# Working an antibody interface against a glutaredoxin

An arginine stands at the start of a helix in glutaredoxin from Georgenia, offering a positive charge, hydrogen-bond donors and a long hydrocarbon stem. This protein is the target, and the binder is an antibody Fv.

Target sequence: MTTRITIVTTPVCHFQEEVRQTLDALARDYPLEVREVALDSREGHALVNAHRPAMMPLVLVDDVYLSEGPLARRSLEGLLLARHEAVPAGR

Starting binder: VH: EVQLVESGGGLVQPGRSLTLSCGASGFTFSKYDMHWVRQAPGKGLEWVSGIDSDGEDTGYADSVKGRFIISRDNAKNSLYLHMRSLTAEDTALYYCAKDLYGHIYIALRLDYWGQGTLVTVSS VL: QSVLTQPPSVSAAPGQKVAISCSGSTSNIQWMLVSWYQQFPGTAPKLLLYDNNKRPSGIPDRFSGSKSGTSATLGITGLQTGDEAVYFCSTWDVTLDTGLFGGGTKLTVL

Predicted structure:
Amino acid sequence: MTTRITIVTTPVCHFQEEVRQTLDALARDYPLEVREVALDSREGHALVNAHRPAMMPLVLVDDVYLSEGPLARRSLEGLLLARHEAVPAGR
Amino acid sequence: EVQLVESGGGLVQPGRSLTLSCGASGFTFSKYDMHWVRQAPGKGLEWVSGIDSDGEDTGYADSVKGRFIISRDNAKNSLYLHMRSLTAEDTALYYCAKDLYGHIYIALRLDYWGQGTLVTVSS
Amino acid sequence: QSVLTQPPSVSAAPGQKVAISCSGSTSNIQWMLVSWYQQFPGTAPKLLLYDNNKRPSGIPDRFSGSKSGTSATLGITGLQTGDEAVYFCSTWDVTLDTGLFGGGTKLTVL
């Protein structure tokens, strides 16, 4: 099962590169689709208005709020493992 | 015959520091993630901190973040909790607990627990 | 009170069954794996179930677990007086980046 990640980004956020690196690393080991949305886009504004993060980047998993600012790799990897474990064996 | 033995608890004044230890035996300590979980007298369980099997990744509950430091010494089969700036809310029985796995302590599969060591923070 | 909500108490007669609920949210129970612990007075908790429904060695099959959406359930059948204890659910929260325990449910066998 592919996990869909949306990251809402700005040009000037220091946490953003670390979050990208975390997502890139996890994408090598887990079925991830990562979509980047600029804050200054129509969709980016809508997502920020809906979730009102205090820090950037805003990260969603399957369109549900996950995090803002720093992203703990251990927590996201735990989520991905739990989804992988739930997929029936034999695929 | 897994055994976890906590020590270092006691009566301390608010604002002071204390270090808890947990001695492990009966399993290959360095293969497993470890946790501290506390229970205030007559209350429920609260996860305090976790550390992965090689000591590279640590996590803390918000209530202790910045005040507590978890560490392990795999050569001595020992887990530690260094507690600073203690308050009355830190009064609890502190359990050392073994996770069923290494490197994935966030699954919280705590298959063995020690007997606990009591920390009382009081004037 | 607790992020994971459990009823404070439940009761049933010997031989009957009970269900103990644990209500959480998307970022914990729905997305993550749930464990259950049994605690007798004056003793450390004991792992009863892990990974939603798996039993460690030595736990009889009258203890079972399930989860639906943001709620997990511990089922106990064939109740015995020796099952009188406090039961805790536990899981990780991905958004809060923390371990969680429910507030505990005291089971009384009447």

All structures and binding effects here are model predictions, so experiments might show something different.

Numbering runs sequentially along each chain. Binder residues carry the prefix VH or VL, while unprefixed residues, such as that arginine, R74, belong to the target. Each swap is compared with the parent sequence, the best design so far, and is carried forward only if it improves on it.

## Trial 1

True or false: VL T95I would cost the binder some predicted binding.

Result: False; predicted binding is retained, and the parent sequence stands. Threonine in CDR-L3 touches L66 and hydrogen-bonds to its backbone. Isoleucine gives up that bond but lies against both Y65 and L66, so added nonpolar contact may offset the loss.

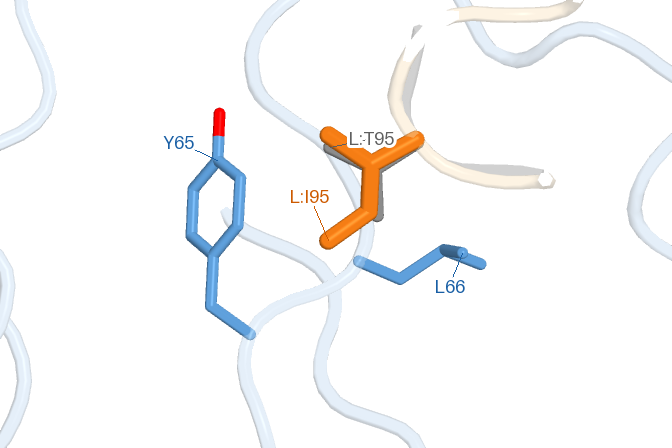
VL T95I beside Y65 and L66, with the old side chain gray, the new one orange and target residues blue. Throughout, dashed lines are the polar contacts of just the one model drawn; the text follows the consensus of the predictions, so the two can differ.

## Trial 2

Predict the effect of VH G59Y on complex formation.

Result: Complex formation is predicted to be disfavoured. This CDR-H2 glycine only grazes R74, and the tyrosine variant cannot be placed reliably on the target. There may be too little room for a ring.

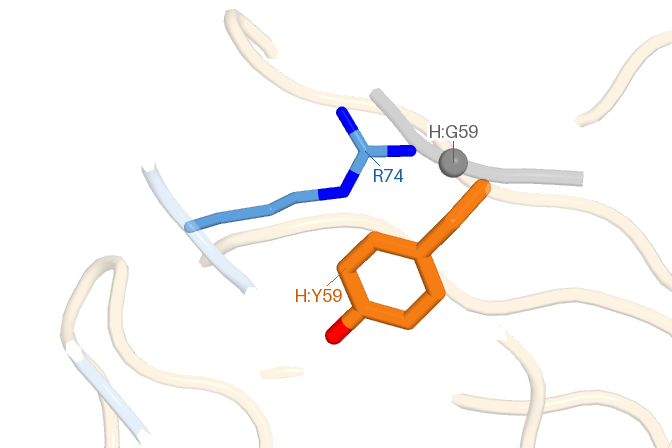
VH G59Y shown with target R74.

## Trial 3

Would VH G59K bind better or worse than the parent sequence?

Result: Far worse; predicted binding drops sharply. No dependable bound arrangement emerges. Like tyrosine, lysine adds bulk where glycine has no side chain, and its positive charge near R74 could explain the heavier penalty.

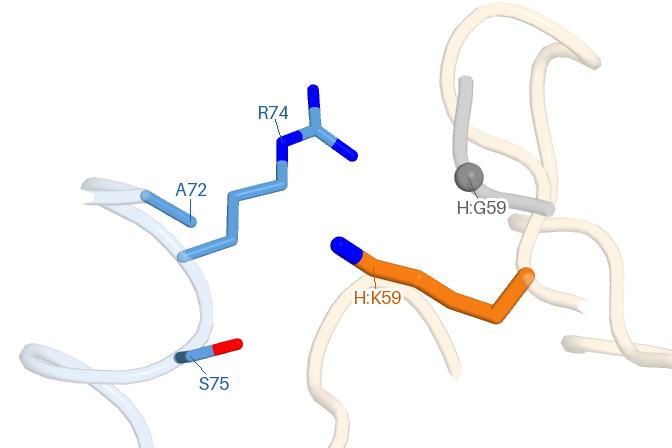
VH G59K shown with target A72, R74 and S75.

## Trial 4

True or false: VL D97T would weaken modelled binding.

Result: True, and the predicted loss is large. The CDR-L3 aspartate rests against A72, forms a salt bridge with R74 and hydrogen-bonds to S75. With threonine the complex is uncertain, plausibly because a neutral hydroxyl cannot replace the charge pairing.

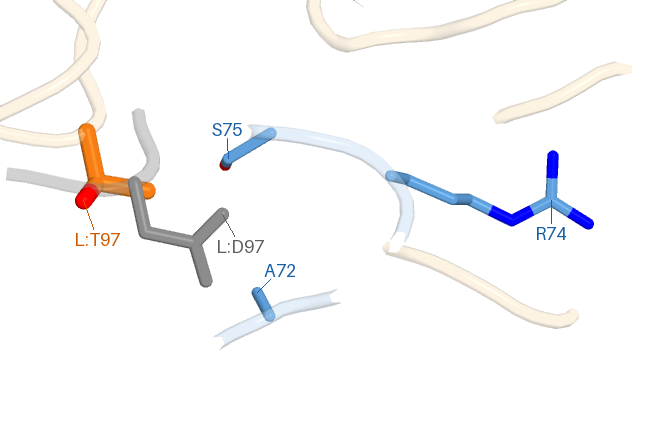
VL D97T shown with target A72, R74 and S75.

## Trial 5

What should VL W92Q do to complex formation?

Result: It is predicted to be strongly disfavoured. Tryptophan in CDR-L3 both lies against S75 and hydrogen-bonds to it, whereas the glutamine variant finds no convincing placement. Glutamine can also donate hydrogen bonds, which suggests that the broad, rigid ring matters.

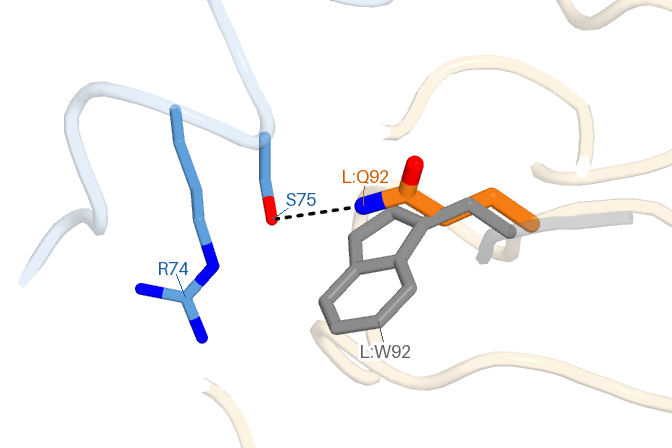
VL W92Q shown with target R74 and S75.

## Trial 6

Does VL V94T look like a better or worse variant to order than the parent sequence?

Result: Worse; computed binding drops. The CDR-L3 valine nestles among L66, S75 and L79, and the threonine variant's position is unresolved. Threonine has nearly the same shape, so the likely cost is a polar hydroxyl facing leucines.

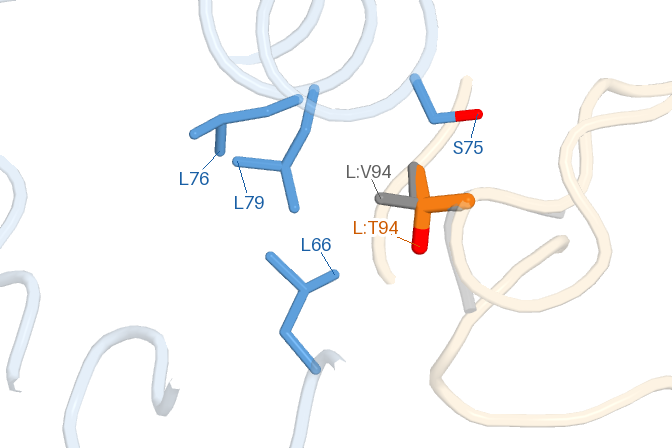
VL V94T shown with target L66, S75, L76 and L79.

## Trial 7

True or false: VH D57I would sacrifice some predicted binding.

Result: True; binding is predicted to weaken. Aspartate in CDR-H2 leans on R74 and forms a salt bridge with it. Isoleucine yields no trustworthy structure, but its lack of charge is a reasonable explanation.

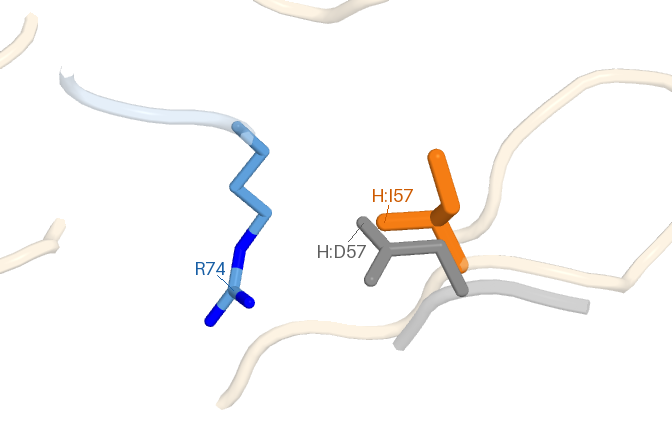
VH D57I shown with target R74.

## Trial 8

Predict how VL V94L affects complex formation.

Result: The complex is predicted to be heavily disfavoured. Valine's contacts with L66, S75 and L79 give way to an uncertain arrangement. Leucine is also hydrophobic, so its extra length or different branching probably spoils the fit.

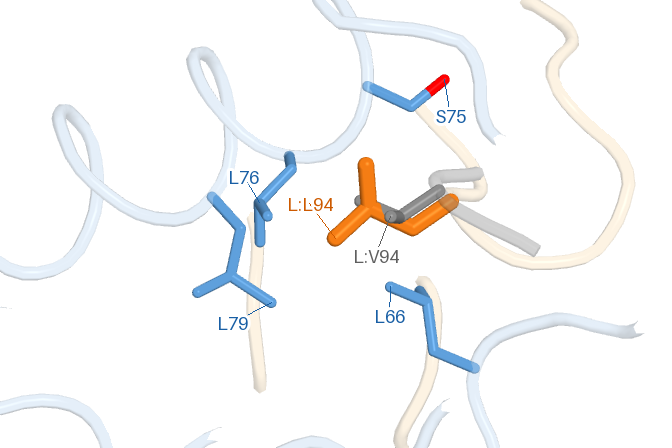
VL V94L shown with target L66, S75, L76 and L79.

## Trial 9

Is VH I106V expected to bind better or worse than the parent sequence?

Result: Better; predicted binding improves, and the swap joins the parent sequence. Isoleucine in CDR-H3 touches R74 and G78, while valine keeps only R74. Losing a contact does not explain the gain, though a shorter side chain might let the loop settle more easily against the helix.

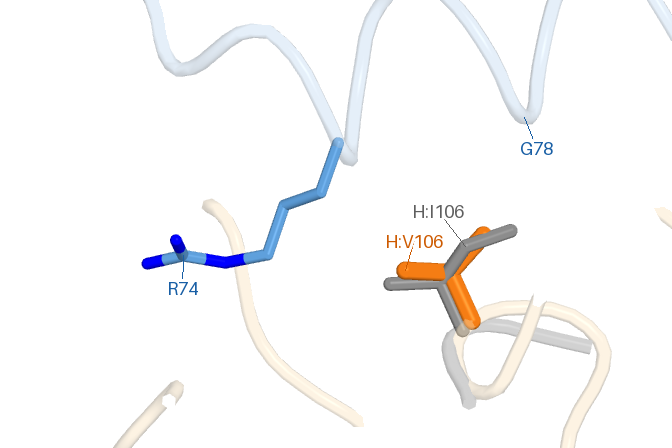
VH I106V shown with target R74 and G78.

## Trial 10

True or false: VL V94I would reduce computed binding.

Result: True, computed binding falls steeply. Isoleucine meets L66, S75 and L79 just as valine does. Elsewhere, VH H103 gains contact and a hydrogen bond with E77, and VL W92 reaches R74. These contacts do not account for the loss, but together with the leucine result it suggests a tight size limit.

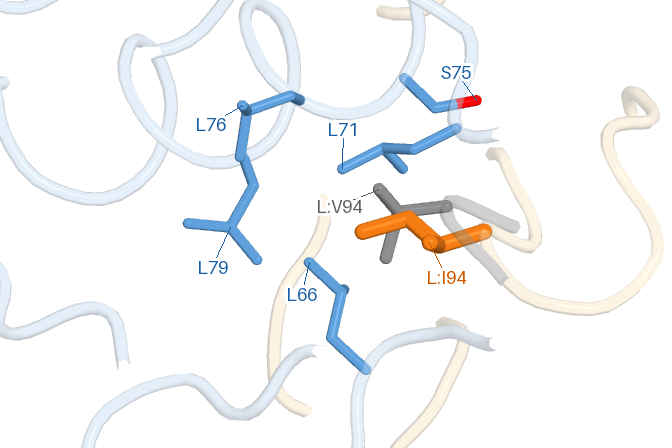
VL V94I shown with target L66, L71, S75, L76 and L79.

## Trial 11

How should complex formation respond to VH A107R?

Result: It is predicted to be favoured, and the swap is carried forward. The CDR-H3 alanine has no lasting contact with the target. Arginine reaches E85, in a loop beyond the helix, and forms a salt bridge that plausibly supplies the gain.

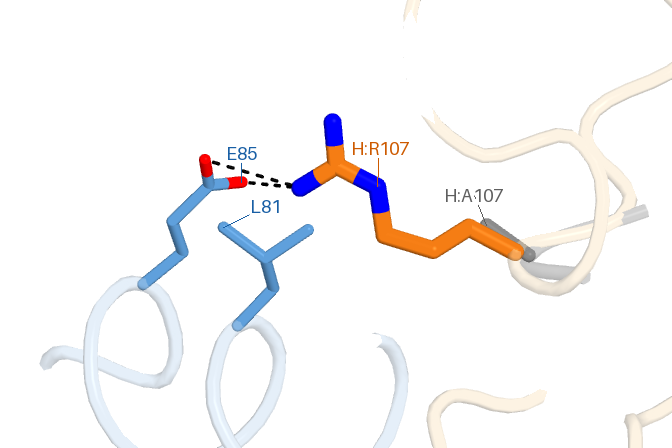
VH A107R shown with target L81 and E85.

## Trial 12

Would VL M32W make a better or worse binder than the parent sequence?

Result: Much worse; expected binding drops markedly. Methionine in CDR-L1 lies across G78 and L79, while tryptophan leaves the bound geometry in doubt. A slim, flexible chain may follow the helix surface where a rigid double ring cannot.

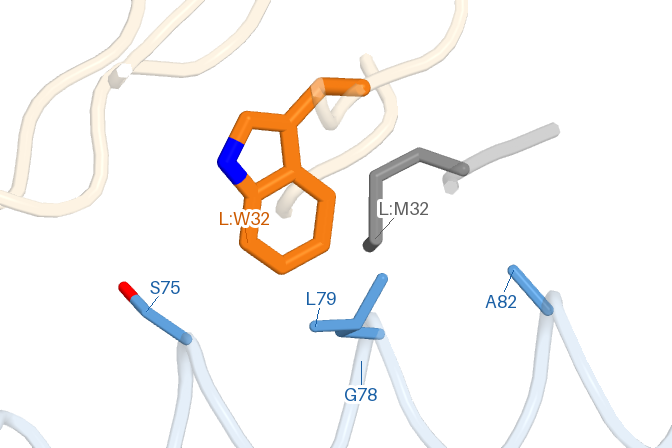
VL M32W shown with target S75, G78, L79 and A82.

## Trial 13

True or false: VH I104H would give up some predicted binding.

Result: False; predicted binding is about the same, and the parent sequence stays. Isoleucine in CDR-H3 touches E77 and L81, and histidine keeps only L81. The VH R107 salt bridge to E85 and the VL W31 contact with L66 also disappear. The contacts do not explain why this costs so little, and they caution against overrating that bridge.

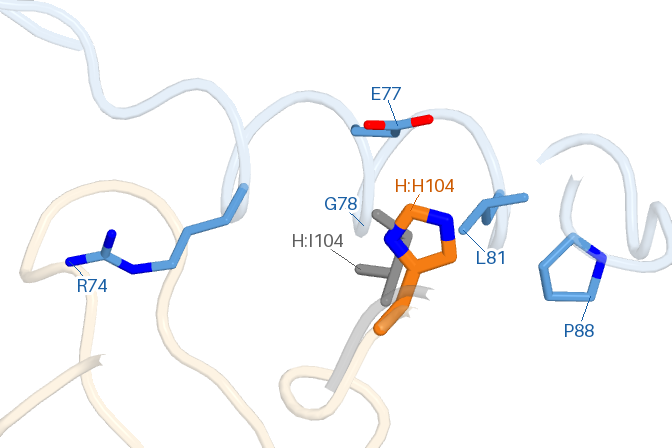
VH I104H shown with target R74, E77, G78, L81 and P88.

## Trial 14

Predict the outcome of VL L33W for complex formation.

Result: Complex formation is predicted to be favoured, so the swap enters the parent sequence. Leucine in CDR-L1 reaches only A82. Tryptophan covers G78, L81 and A82, and VL W92 gains contact with R74. The small glycine and alanine probably leave a shallow surface suited to a flat ring approaching from this position.

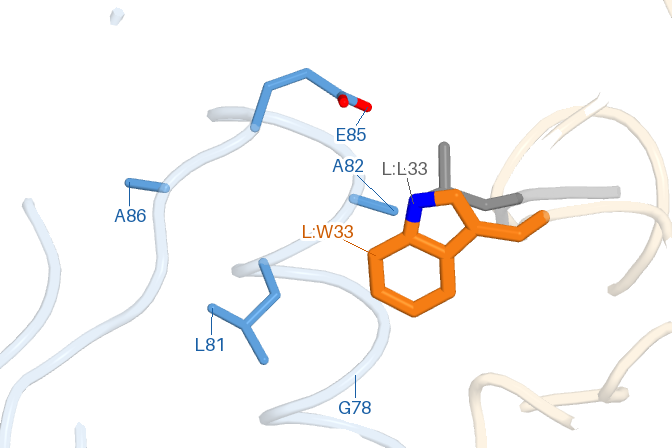
VL L33W shown with target G78, L81, A82, E85 and A86.

## Trial 15

In the updated parent sequence, does VH D57I make modelled binding better or worse?

Result: Worse; modelled binding drops again. Isoleucine touches R74 but cannot keep aspartate's salt bridge. R74 also loses its hydrogen bonds to the VH T58 backbone and VH Y105, and VH I104 leaves L81. The aspartate may hold the arginine in position for its other partners.

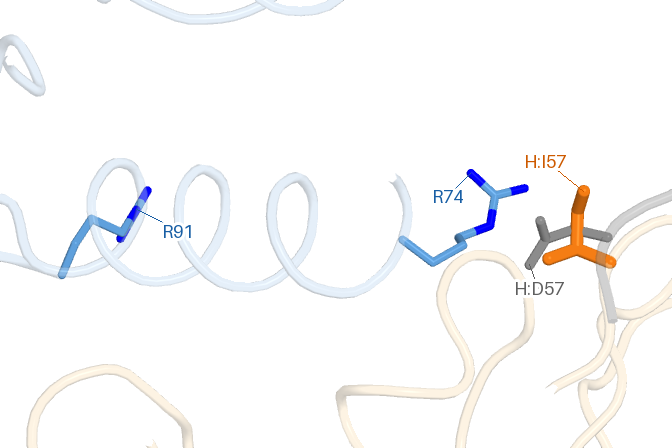
VH D57I shown with target R74 and R91.

## Trial 16

True or false: with VL W33 present, VH I104H would cost some predicted binding.

Result: False; predicted binding is retained, and the swap is not adopted. Histidine now touches both E77 and L81, as isoleucine does, while VL T26 picks up V64. The position seems to accept either side chain.

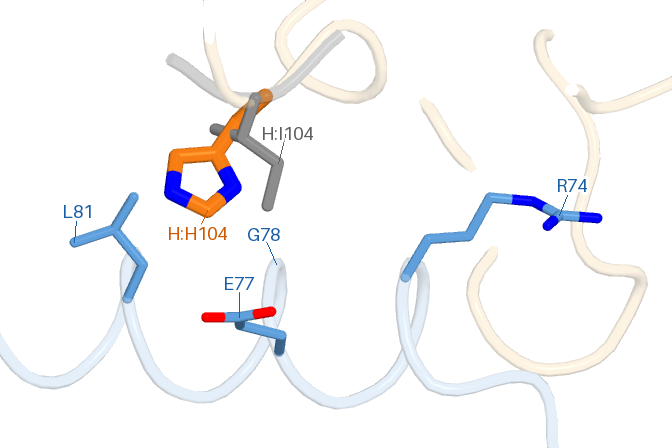
VH I104H shown with target R74, E77, G78 and L81.

## Trial 17

What is the expected effect of VL D97Y on complex formation?

Result: It is predicted to be strongly disfavoured. Tyrosine touches A72, R74 and S75 but lacks aspartate's salt bridge and hydrogen bond. R74 gains a salt bridge to VH D52 and contact with VH D57, yet loses its hydrogen bonds to VH T58 and VH Y105 and its contact with VL W92. VL D51 also comes close to the like-charged E85. As with threonine, the missing carboxylate is the probable cause.

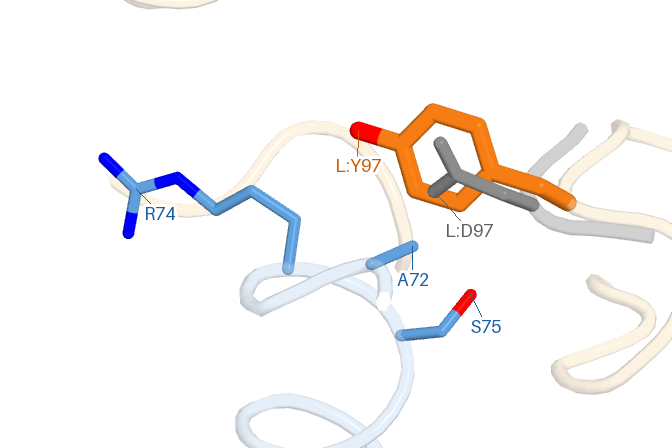
VL D97Y shown with target A72, R74 and S75.

## Trial 18

Should VH D57H bind better or worse than the parent sequence?

Result: Worse; predicted binding drops. Histidine touches and hydrogen-bonds to R74 in place of aspartate's salt bridge. R74 gains a bridge to VH D52, and VH I104 shifts from L81 to R74, but the hydrogen bonds with VH T58 and VH Y105 are lost again. A hydrogen bond here appears unable to stand in for the negative charge.

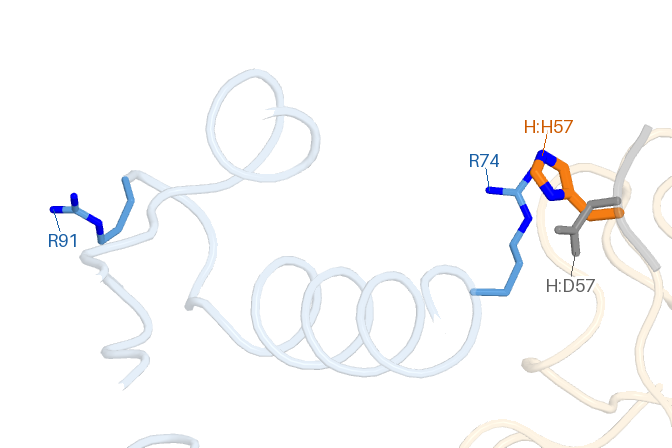
VH D57H shown with target R74 and R91.

## What this target wants

The best design combines VH I106V + VH A107R + VL L33W. It is predicted to bind far better than the start, and its interface is modelled with confidence.

Final binder: VH: EVQLVESGGGLVQPGRSLTLSCGASGFTFSKYDMHWVRQAPGKGLEWVSGIDSDGEDTGYADSVKGRFIISRDNAKNSLYLHMRSLTAEDTALYYCAKDLYGHIYVRLRLDYWGQGTLVTVSS VL: QSVLTQPPSVSAAPGQKVAISCSGSTSNIQWMWVSWYQQFPGTAPKLLLYDNNKRPSGIPDRFSGSKSGTSATLGITGLQTGDEAVYFCSTWDVTLDTGLFGGGTKLTVL

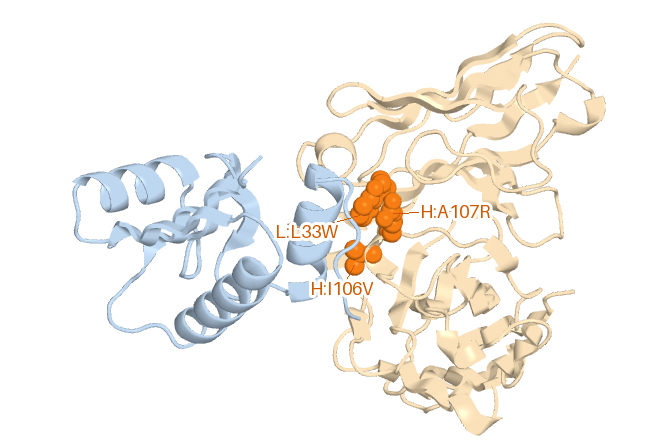
The whole final complex, with the target pale blue, the binder pale orange and side chains that differ from the start as orange spheres.

The predictions favour a binder organised around R74. Aspartates at VH 57 and VL 97 pair with its charge, the VH T58 backbone and VH Y105 add hydrogen bonds, and VL W92 lies against it while bonding to S75. Along the helix, they favour hydrophobic side chains of the appropriate size: valine at VL 94 and VH 106, flexible methionine at VL 32 and broad tryptophan at VL 33. VL W31, never varied, covers V61, V64, L66 and L79.

Arginine is preferred over alanine at VH 107, although its bridge to E85 is not among the final model's contacts. VL 95 tolerates isoleucine and VH 104 tolerates histidine, without clear gain.

The predictions argue against removing either aspartate, trading the VL W92 ring for glutamine, enlarging VL V94 or making it polar, and adding bulk at VH G59 or VL M32.